# A nanobody at the surface of a carrier domain

The target was a carrier domain-containing protein: MSTADARARMAELVRNTVAEILPGVPRSAMTGDRHPKDLGADSVDRVEIILALIDRVGVREPMAAFSELPDLDALVDFLLSKEKEGAGHAVRH

The starting binder was a nanobody: QVQLQESGGGLVQAGGSLRLSCAASGNIFSTDLMGWYRQAPGKEREFVAAINSNGRKKYADSVKGRFTISRDNAKNTVYLQMNSLKPEDTAVYYCASDTFSYWGQGTQVTVSS

The two are predicted to dock like this:
């Protein structure tokens, strides 16, 4: 799988996860420069998004590591980097 | 210095109930999101429940319908009512605050069959 294909897969996974938790937000509004709070997510919605992504991607990161990510592009890049590092480690928070 | 203090753990028979409390104090504390994790011996910490200042809640699937999280903002305290306890609920329960960056010392819950 190419790097561009892997990123596209991850971006789709992130957008699908956000759409499941925030069903009133159209996919066209989920641009990479948006933070989930800009899409109307409250603190519980953000926990739900993070927990779902940790489970679906299989990454081992504490929830605090996600709190400083500024937008969906950063979230996608963070998950890609940790997925590539995370062989043999699976952590749920 | 501990800013979160858990209490209410103990030994209980399967089917029983316990109520955990977490009192928050100290200089640095966020009250928007508070919650509970647990860690059984030899296992990873797992999310149990969270509640925000608006009263919205999230539960792990394994505890839905059995556990209830609540909070008293005036006392900076969060509660976990645990009903219908099972042996697999045996763990150290940790209170956590805001993005789960601050942790208590934990309280042991042991559920015997």
């Amino acid at each position: 799988m190419s790097t561009a294909d892997a990123r596209a897969r991850m971006a789709e996974l992130v957008r699908n996860t956000v759409a499941e938790i925030l069903p009133g937000v159209p996919r066209s509004a989920m641009t990479g420069d948006r933070h989930p709070k800009d899409l109307g997510a409250d603190s519980v919605d953000r926990v739900e998004i993070i927990l779902a992504l940790i489970d679906r991607v299989g990454v081992r990161e504490p929830m605090a590591a996600f709190s400083e990510l500024p937008d969906l592009d950063a979230l996608v890049d963070f998950l890609l980097s940790k997925e590539k590092e995370g062989a043999g480690h699976a952590v749920r928070h | 210095q501990v800013q979160l203090q858990e209490s209410g753990g103990g030994l209980v028979q399967a089917g029983g109930s316990l109520r955990l409390s977490c009192a928050a104090s100290g200089n640095i504390f966020s009250t928007d999101l508070m919650g509970w994790y647990r860690q059984a011996p030899g296992k990873e910490r797992e999310f149990v429940a969270a509640i925000n200042s608006n009263g919205r809640k999230k539960y792990a699937d394994s505890v839905k319908g059995r556990f209830t999280i609540s909070r008293d903002n005036a006392k900076n305290t969060v509660y976990l009512q645990m009903n219908s306890l099972k042996p697999e609920d045996t763990a150290v329960y940790y209170c956590a605050s805001d993005t789960f960056s601050y942790w208590g010392q934990g309280t042991q819950v042991t559920v015997s069959s």

The site comprised the target's helical residues S43, V44, D45, V47, E48, I50, L51, M63, A64 and S67, with D42 and R60 in loops. It thus offered acidic groups beside a nonpolar surface. The nanobody met it with all three CDR loops and the framework residues Y37, E44 and F47. Numbering is sequential along each chain and follows no antibody scheme.

All structures and changes in binding described here were computed, and none was measured. Each step was built on and compared with the reference, the best design up to that point.

## The CDR2 flank and CDR3

The first step was K57V+K58H+T99N. The binder's K57 had grazed the target's V44, K58 had rested against E48 and L51, and T99 against S67. This variant was predicted to bind better, and it became the reference. V57 still grazed V44, H58 kept only E48, and N99 brushed A64 and S67. The binder's R56, already paired with the target's D42 and D45, now also formed a salt bridge with E48. Removing the neighbouring lysine may have freed that carboxylate, though no substitution was tested alone.

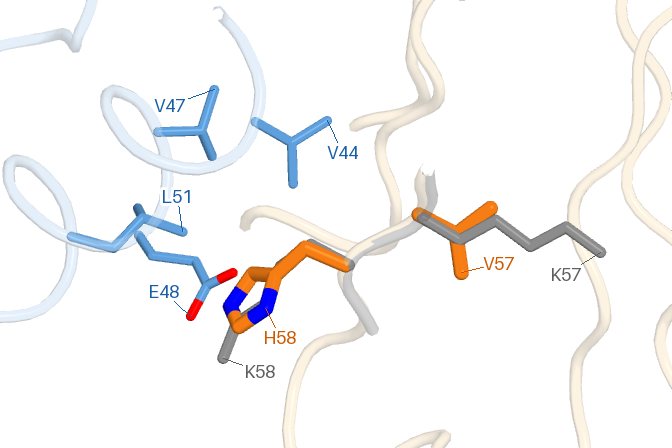
K58H and K57V near the target's V44, V47, E48 and L51, with old side chains gray, new ones orange and target residues blue. These views use one predicted model apiece and draw its polar contacts as dashes; the description keeps to bonds found in a majority of the models.

## Around the target's S43 and V44

Next came L33I+N52D+F100Y. The binder's L33 had lain against the target's S43 and V47, N52 had hydrogen-bonded to S43 and touched V44, and F100 had met M63. Relative to the reference, the predicted interaction was much weaker, and no reliable pose emerged. Aspartate at 52 may have been costly, since it trades a hydrogen-bond donor for negative charge near an acidic surface.

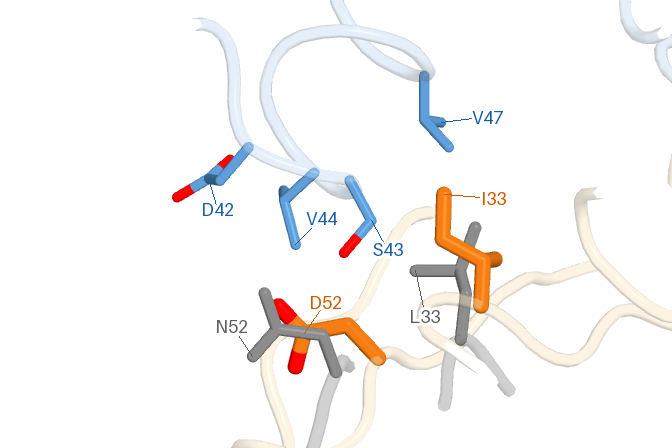
L33I and N52D near the target's D42, S43, V44 and V47.

L33Y+R56Q+S101A replaced the leucine on the target's S43 and V47, the arginine bridging D42, D45 and E48, and a serine that skimmed A64. The effect was a large reduction in predicted binding, with the complex left poorly defined. Glutamine cannot form salt bridges, and tyrosine may have been too bulky for the leucine's place.

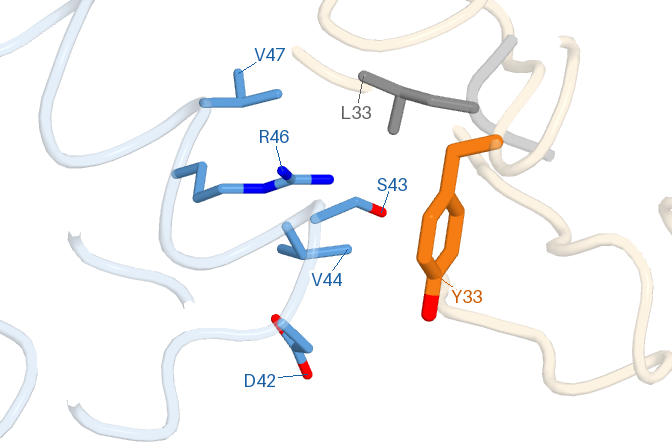
L33Y beside the target's S43, V44 and V47.

In L33I+N52Y+F100P, the binder's original residues had contacted the target's S43 and V47, S43 and V44, and M63, respectively. The variant was expected to bind far worse and could not be placed with confidence. Tyrosine may have disrupted the short hydrogen bond made by N52, while proline could have reshaped CDR3.

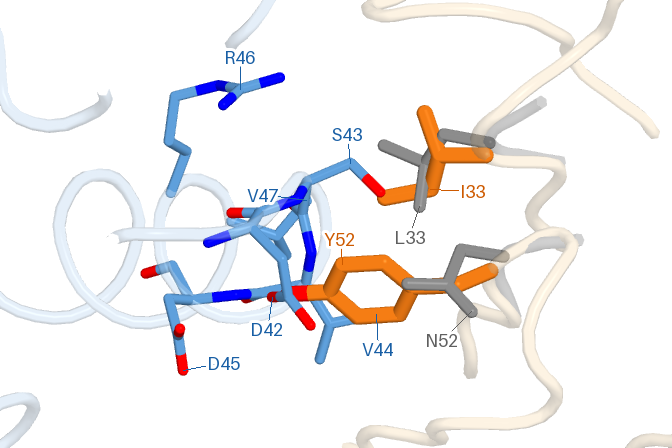
N52Y and L33I, overlaid on the reference pose, near the target's S43, V44 and V47.

R56E+V57I+F100L altered the arginine at the target's acidic cluster, the valine grazing V44 and the phenylalanine on M63. Together they made the modelled interaction much weaker, leaving no dependable geometry. Charge reversal was the likeliest cause, as glutamate would face three carboxylates that arginine had attracted.

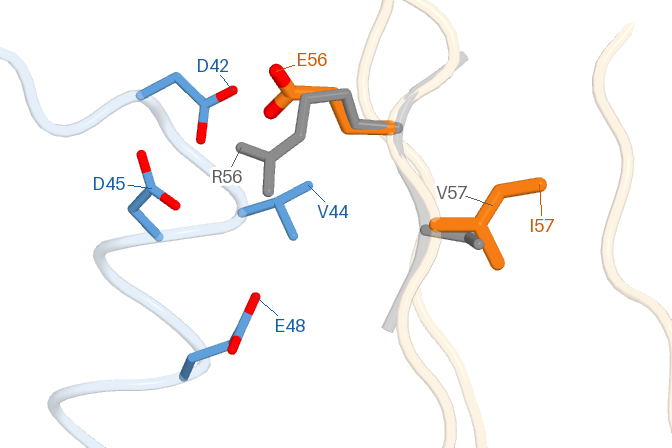
R56E and V57I, overlaid on the reference pose, near the target's D42, V44, D45 and E48.

## CDR3 and the surface around the target's M63

The following step was M34F+F100W+S101K. The binder's M34 had made no persistent contact, F100 had touched only the target's M63, and S101 had skimmed A64. These substitutions improved predicted binding, and the variant became the reference. W100 spread across the target's V47, I50, M63, A64 and S67, whereas F34 and K101 had no lasting partner. The larger indole ring probably buried more nonpolar surface, although indirect contributions from the other two could not be excluded.

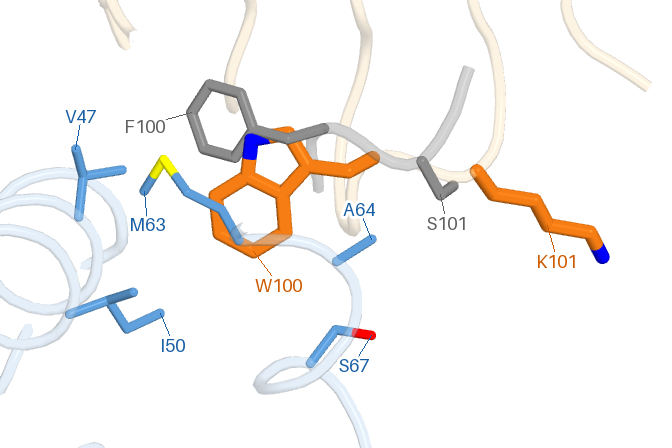
F100W and S101K with the target's V47, I50, M63, A64 and S67.

## The acidic cluster and its neighbours

D32S+L33G+R56D changed the binder's aspartate hydrogen-bonded to the target's S43, the leucine on S43 and V47, and the arginine bridging D42, D45 and E48. This variant was predicted to bind far worse, and its position on the target was uncertain. Glycine offers no side chain to cover V47, and aspartate at 56 would probably be repelled.

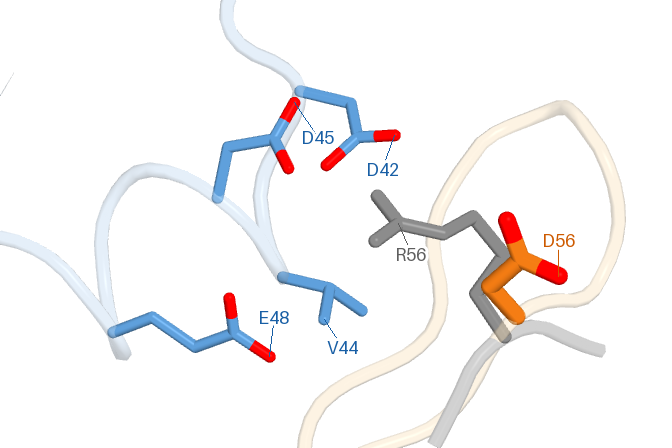
R56D facing the target's D42, V44, D45 and E48.

L33D+N52F+R56K involved the binder's contacts with the target's S43, V44 and V47, along with the arginine's salt bridges. The computed interaction became much weaker, with no trustworthy arrangement of the chains. Lysine retained the charge but lacks arginine's broad, multi-donor head. Its adequacy remained open, because a carboxylate beside V47 or the loss of N52 might have sufficed to explain the result.

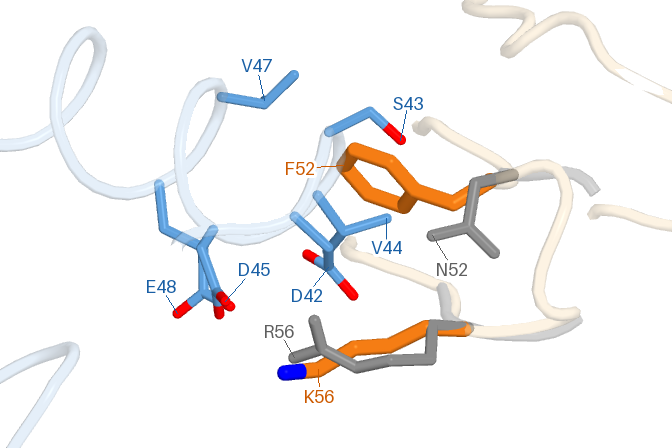
R56K and N52F, overlaid on the reference pose, near the target's D42, S43, D45 and E48.

Before D32N+R56S+H58F, the binder's D32 had bonded to the target's S43, R56 to the three acids, and H58 had lain against E48. The substitutions sharply reduced predicted binding and gave no settled complex. Serine is short and neutral, and phenylalanine offers a carboxylate no hydrogen bond, so the acidic cluster probably lost its partners.

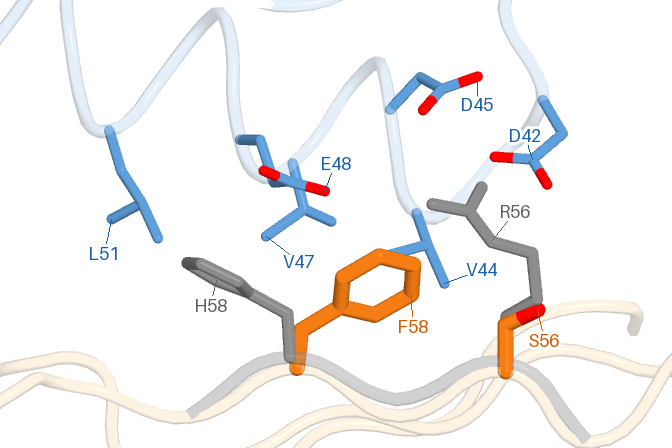
H58F and R56S, overlaid on the reference pose, near the target's D42, D45, E48 and L51.

## Binder positions 58 and 100

F29S+H58K+W100F replaced a phenylalanine with no regular target contact and restored two starting residues. The binder's H58 had touched the target's E48, and W100 had spanned V47, I50, M63, A64 and S67. The variant was predicted to bind worse. F100 kept V47, M63 and A64 but missed I50 and S67. K58 touched E48 and regained L51, yet the binder's R56 lost its salt bridge to E48. Both observations supported the earlier inferences, that tryptophan covers this surface more fully and that lysine competes with R56, although their costs could not be separated.

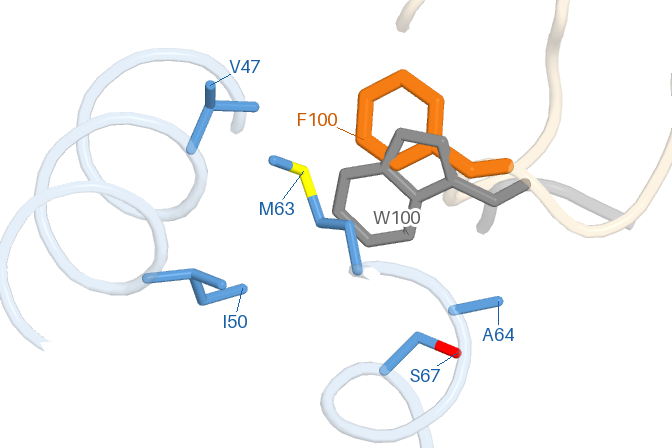
W100F against the target's V47, I50, M63, A64 and S67.

## CDR1 and CDR2 along the target's S43 helix

D32N+V57D+H58N affected the binder's hydrogen bond to the target's S43, its light contact with V44 and its contact with E48. Relative to the reference, the predicted interaction was far weaker, and no pose was convincing. Asparagine is generally a poorer acceptor than aspartate, and D57 may have brought unwelcome charge toward the acidic cluster.

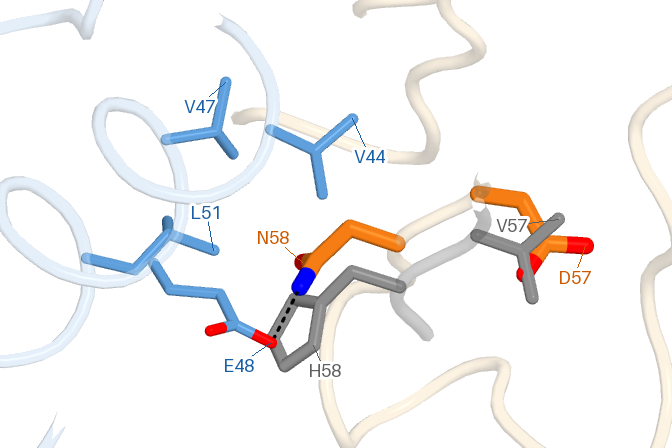
H58N and V57D near the target's V44, V47, E48 and L51.

D32E+L33F+N52V changed three binder residues that had all met the target's S43, with L33 also on V47 and N52 on V44. The result was a steep fall in expected binding, without a well-defined interface. Glutamate keeps the charge but extends its reach, and a valine side chain cannot hydrogen-bond, so both bonds to S43 may have been compromised.

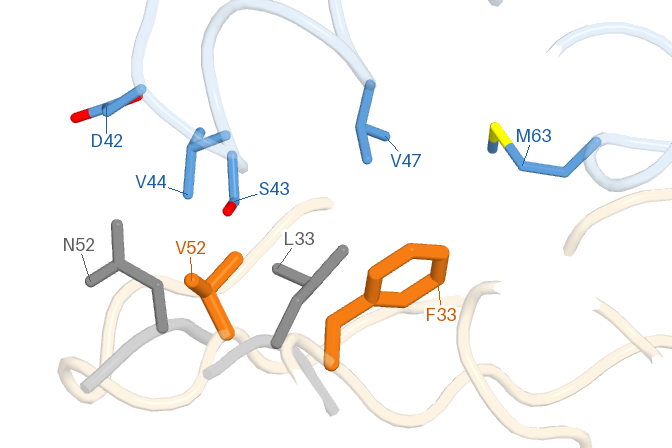
N52V and L33F near the target's S43, V44, V47 and M63.

D32G+N52Y+V57L replaced both of the binder's hydrogen-bond partners for the target's S43, plus the valine near V44. This variant was modelled as binding far worse, and its orientation was unresolved. With no side chain at 32 and a long aromatic one at 52, S43 probably lacked a suitably placed partner.

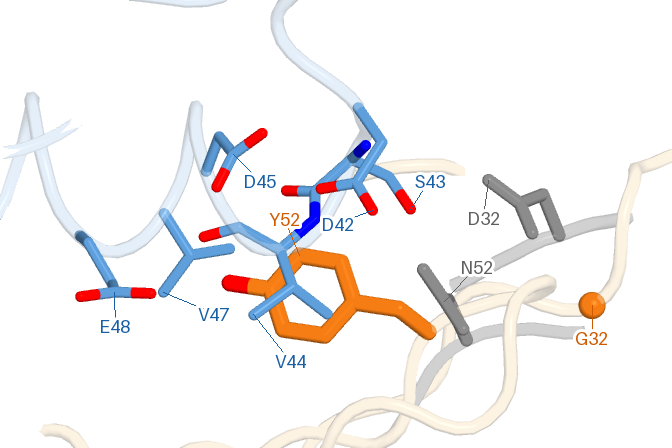
N52Y and D32G, overlaid on the reference pose, near the target's D42, S43, V44 and V47.

In L33T+N52K+N99Q, the binder's L33 had covered the target's S43 and V47, N52 had met S43 and V44, and N99 by now rested on S67. The predicted interaction was much weaker, with no credible placement. Positive charge at 52 did not rescue this combination despite the nearby acids, suggesting that fit mattered more there, though threonine's smaller nonpolar surface could also have been responsible.

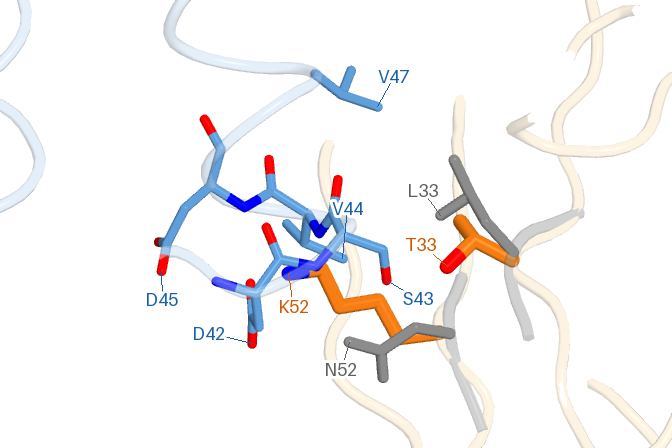
N52K and L33T, overlaid on the reference pose, near the target's D42, S43, D45 and V47.

L33K+N52I+H58W altered the binder's contacts with the target's S43, V44, V47 and E48. It greatly reduced computed binding, and the docking geometry was uncertain. Lysine would put charge beside nonpolar V47, while isoleucine would remove a polar partner from S43, and either mismatch could have contributed.

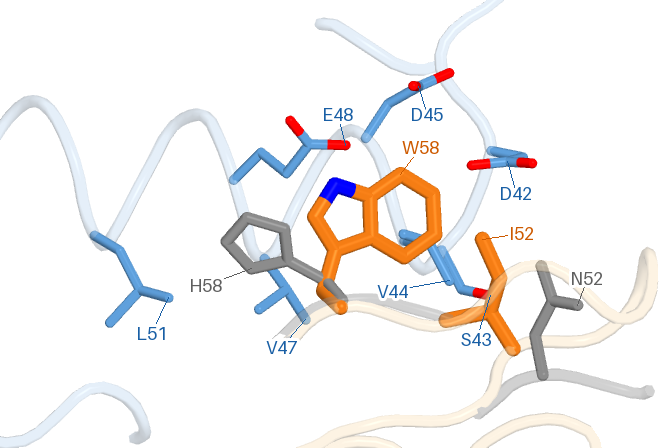
H58W and N52I, overlaid on the reference pose, near the target's S43, V44, E48 and L51.

D32S+R56Y+N99R replaced the binder residues bonded to the target's S43, bridged to its acidic cluster and resting on S67. The variant was predicted to bind far worse and lacked a dependable pose. Tyrosine could not reproduce the salt bridges, and an arginine in CDR3 was presumably too distant to take them over.

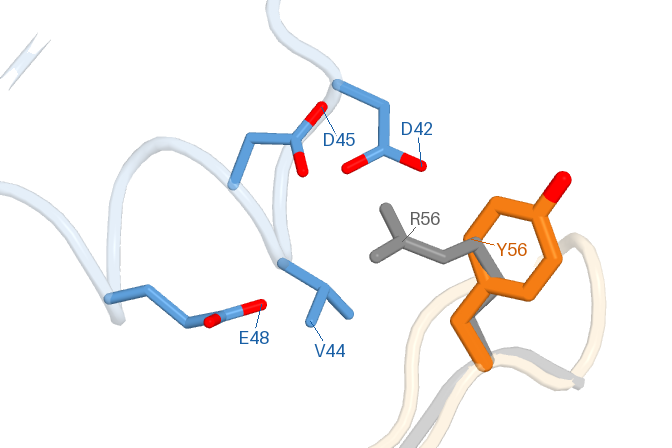
R56Y, overlaid on the reference pose, near the target's D42, V44, D45 and E48.

L33Q+N52I+N99F changed the leucine on the target's S43 and V47, the asparagine on S43 and V44, and the asparagine on S67. It made the expected interaction much weaker, again without a reliable structure. Polar glutamine now replaced a nonpolar contact and nonpolar isoleucine a hydrogen bond, probably mismatching both.

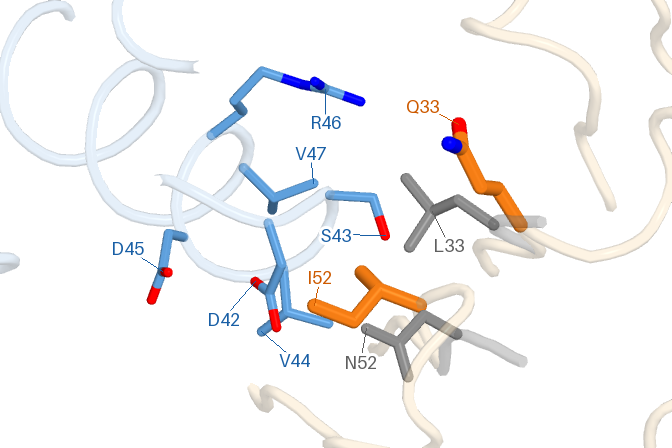
N52I and L33Q, overlaid on the reference pose, near the target's D42, S43, V44 and V47.

## The complete interface

The best design carried K57V+K58H+T99N together with M34F+F100W+S101K: QVQLQESGGGLVQAGGSLRLSCAASGNIFSTDLFGWYRQAPGKEREFVAAINSNGRVHYADSVKGRFTISRDNAKNTVYLQMNSLKPEDTAVYYCASDNWKYWGQGTQVTVSS

It was predicted to bind far better than the starting nanobody, and its modelled interface was moderately confident.

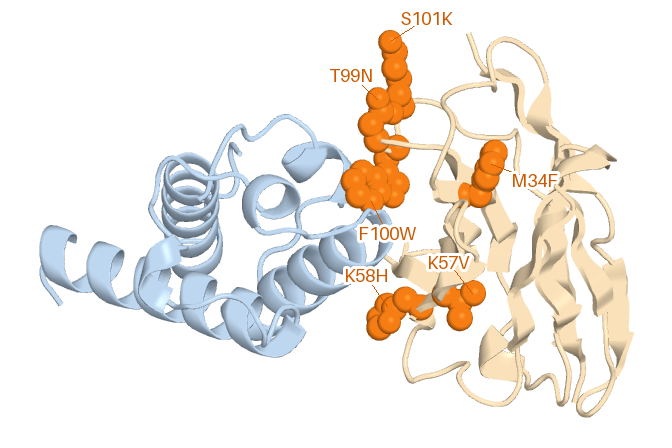
The final complex, with the target pale blue, the binder pale orange and side chains that differ from the start as orange spheres.

The predictions favored a binder that kept D32 and N52 as compact hydrogen-bond partners for the target's S43, L33 as a nonpolar cover for V47, and R56 as a cation spanning D42, D45 and E48. Every variant that disturbed this group fared far worse, although combined substitutions left the need for each individual residue unproven.

Around that core, the favored design had a broad aromatic side chain, W100, across the target's V47, I50, M63, A64 and S67, and H58 beside E48, where it appeared to leave room for R56. The binder's N99 rested on the target's S67. In the framework, Y37 and F47 covered M63, F47 also met V47 and L51, and E44 paired with R60, but these framework positions were never varied. The predictions argued against negative charge facing the acidic cluster, bulky or nonpolar replacements for the partners of S43, charged or polar groups in place of L33, and smaller side chains at binder position 100.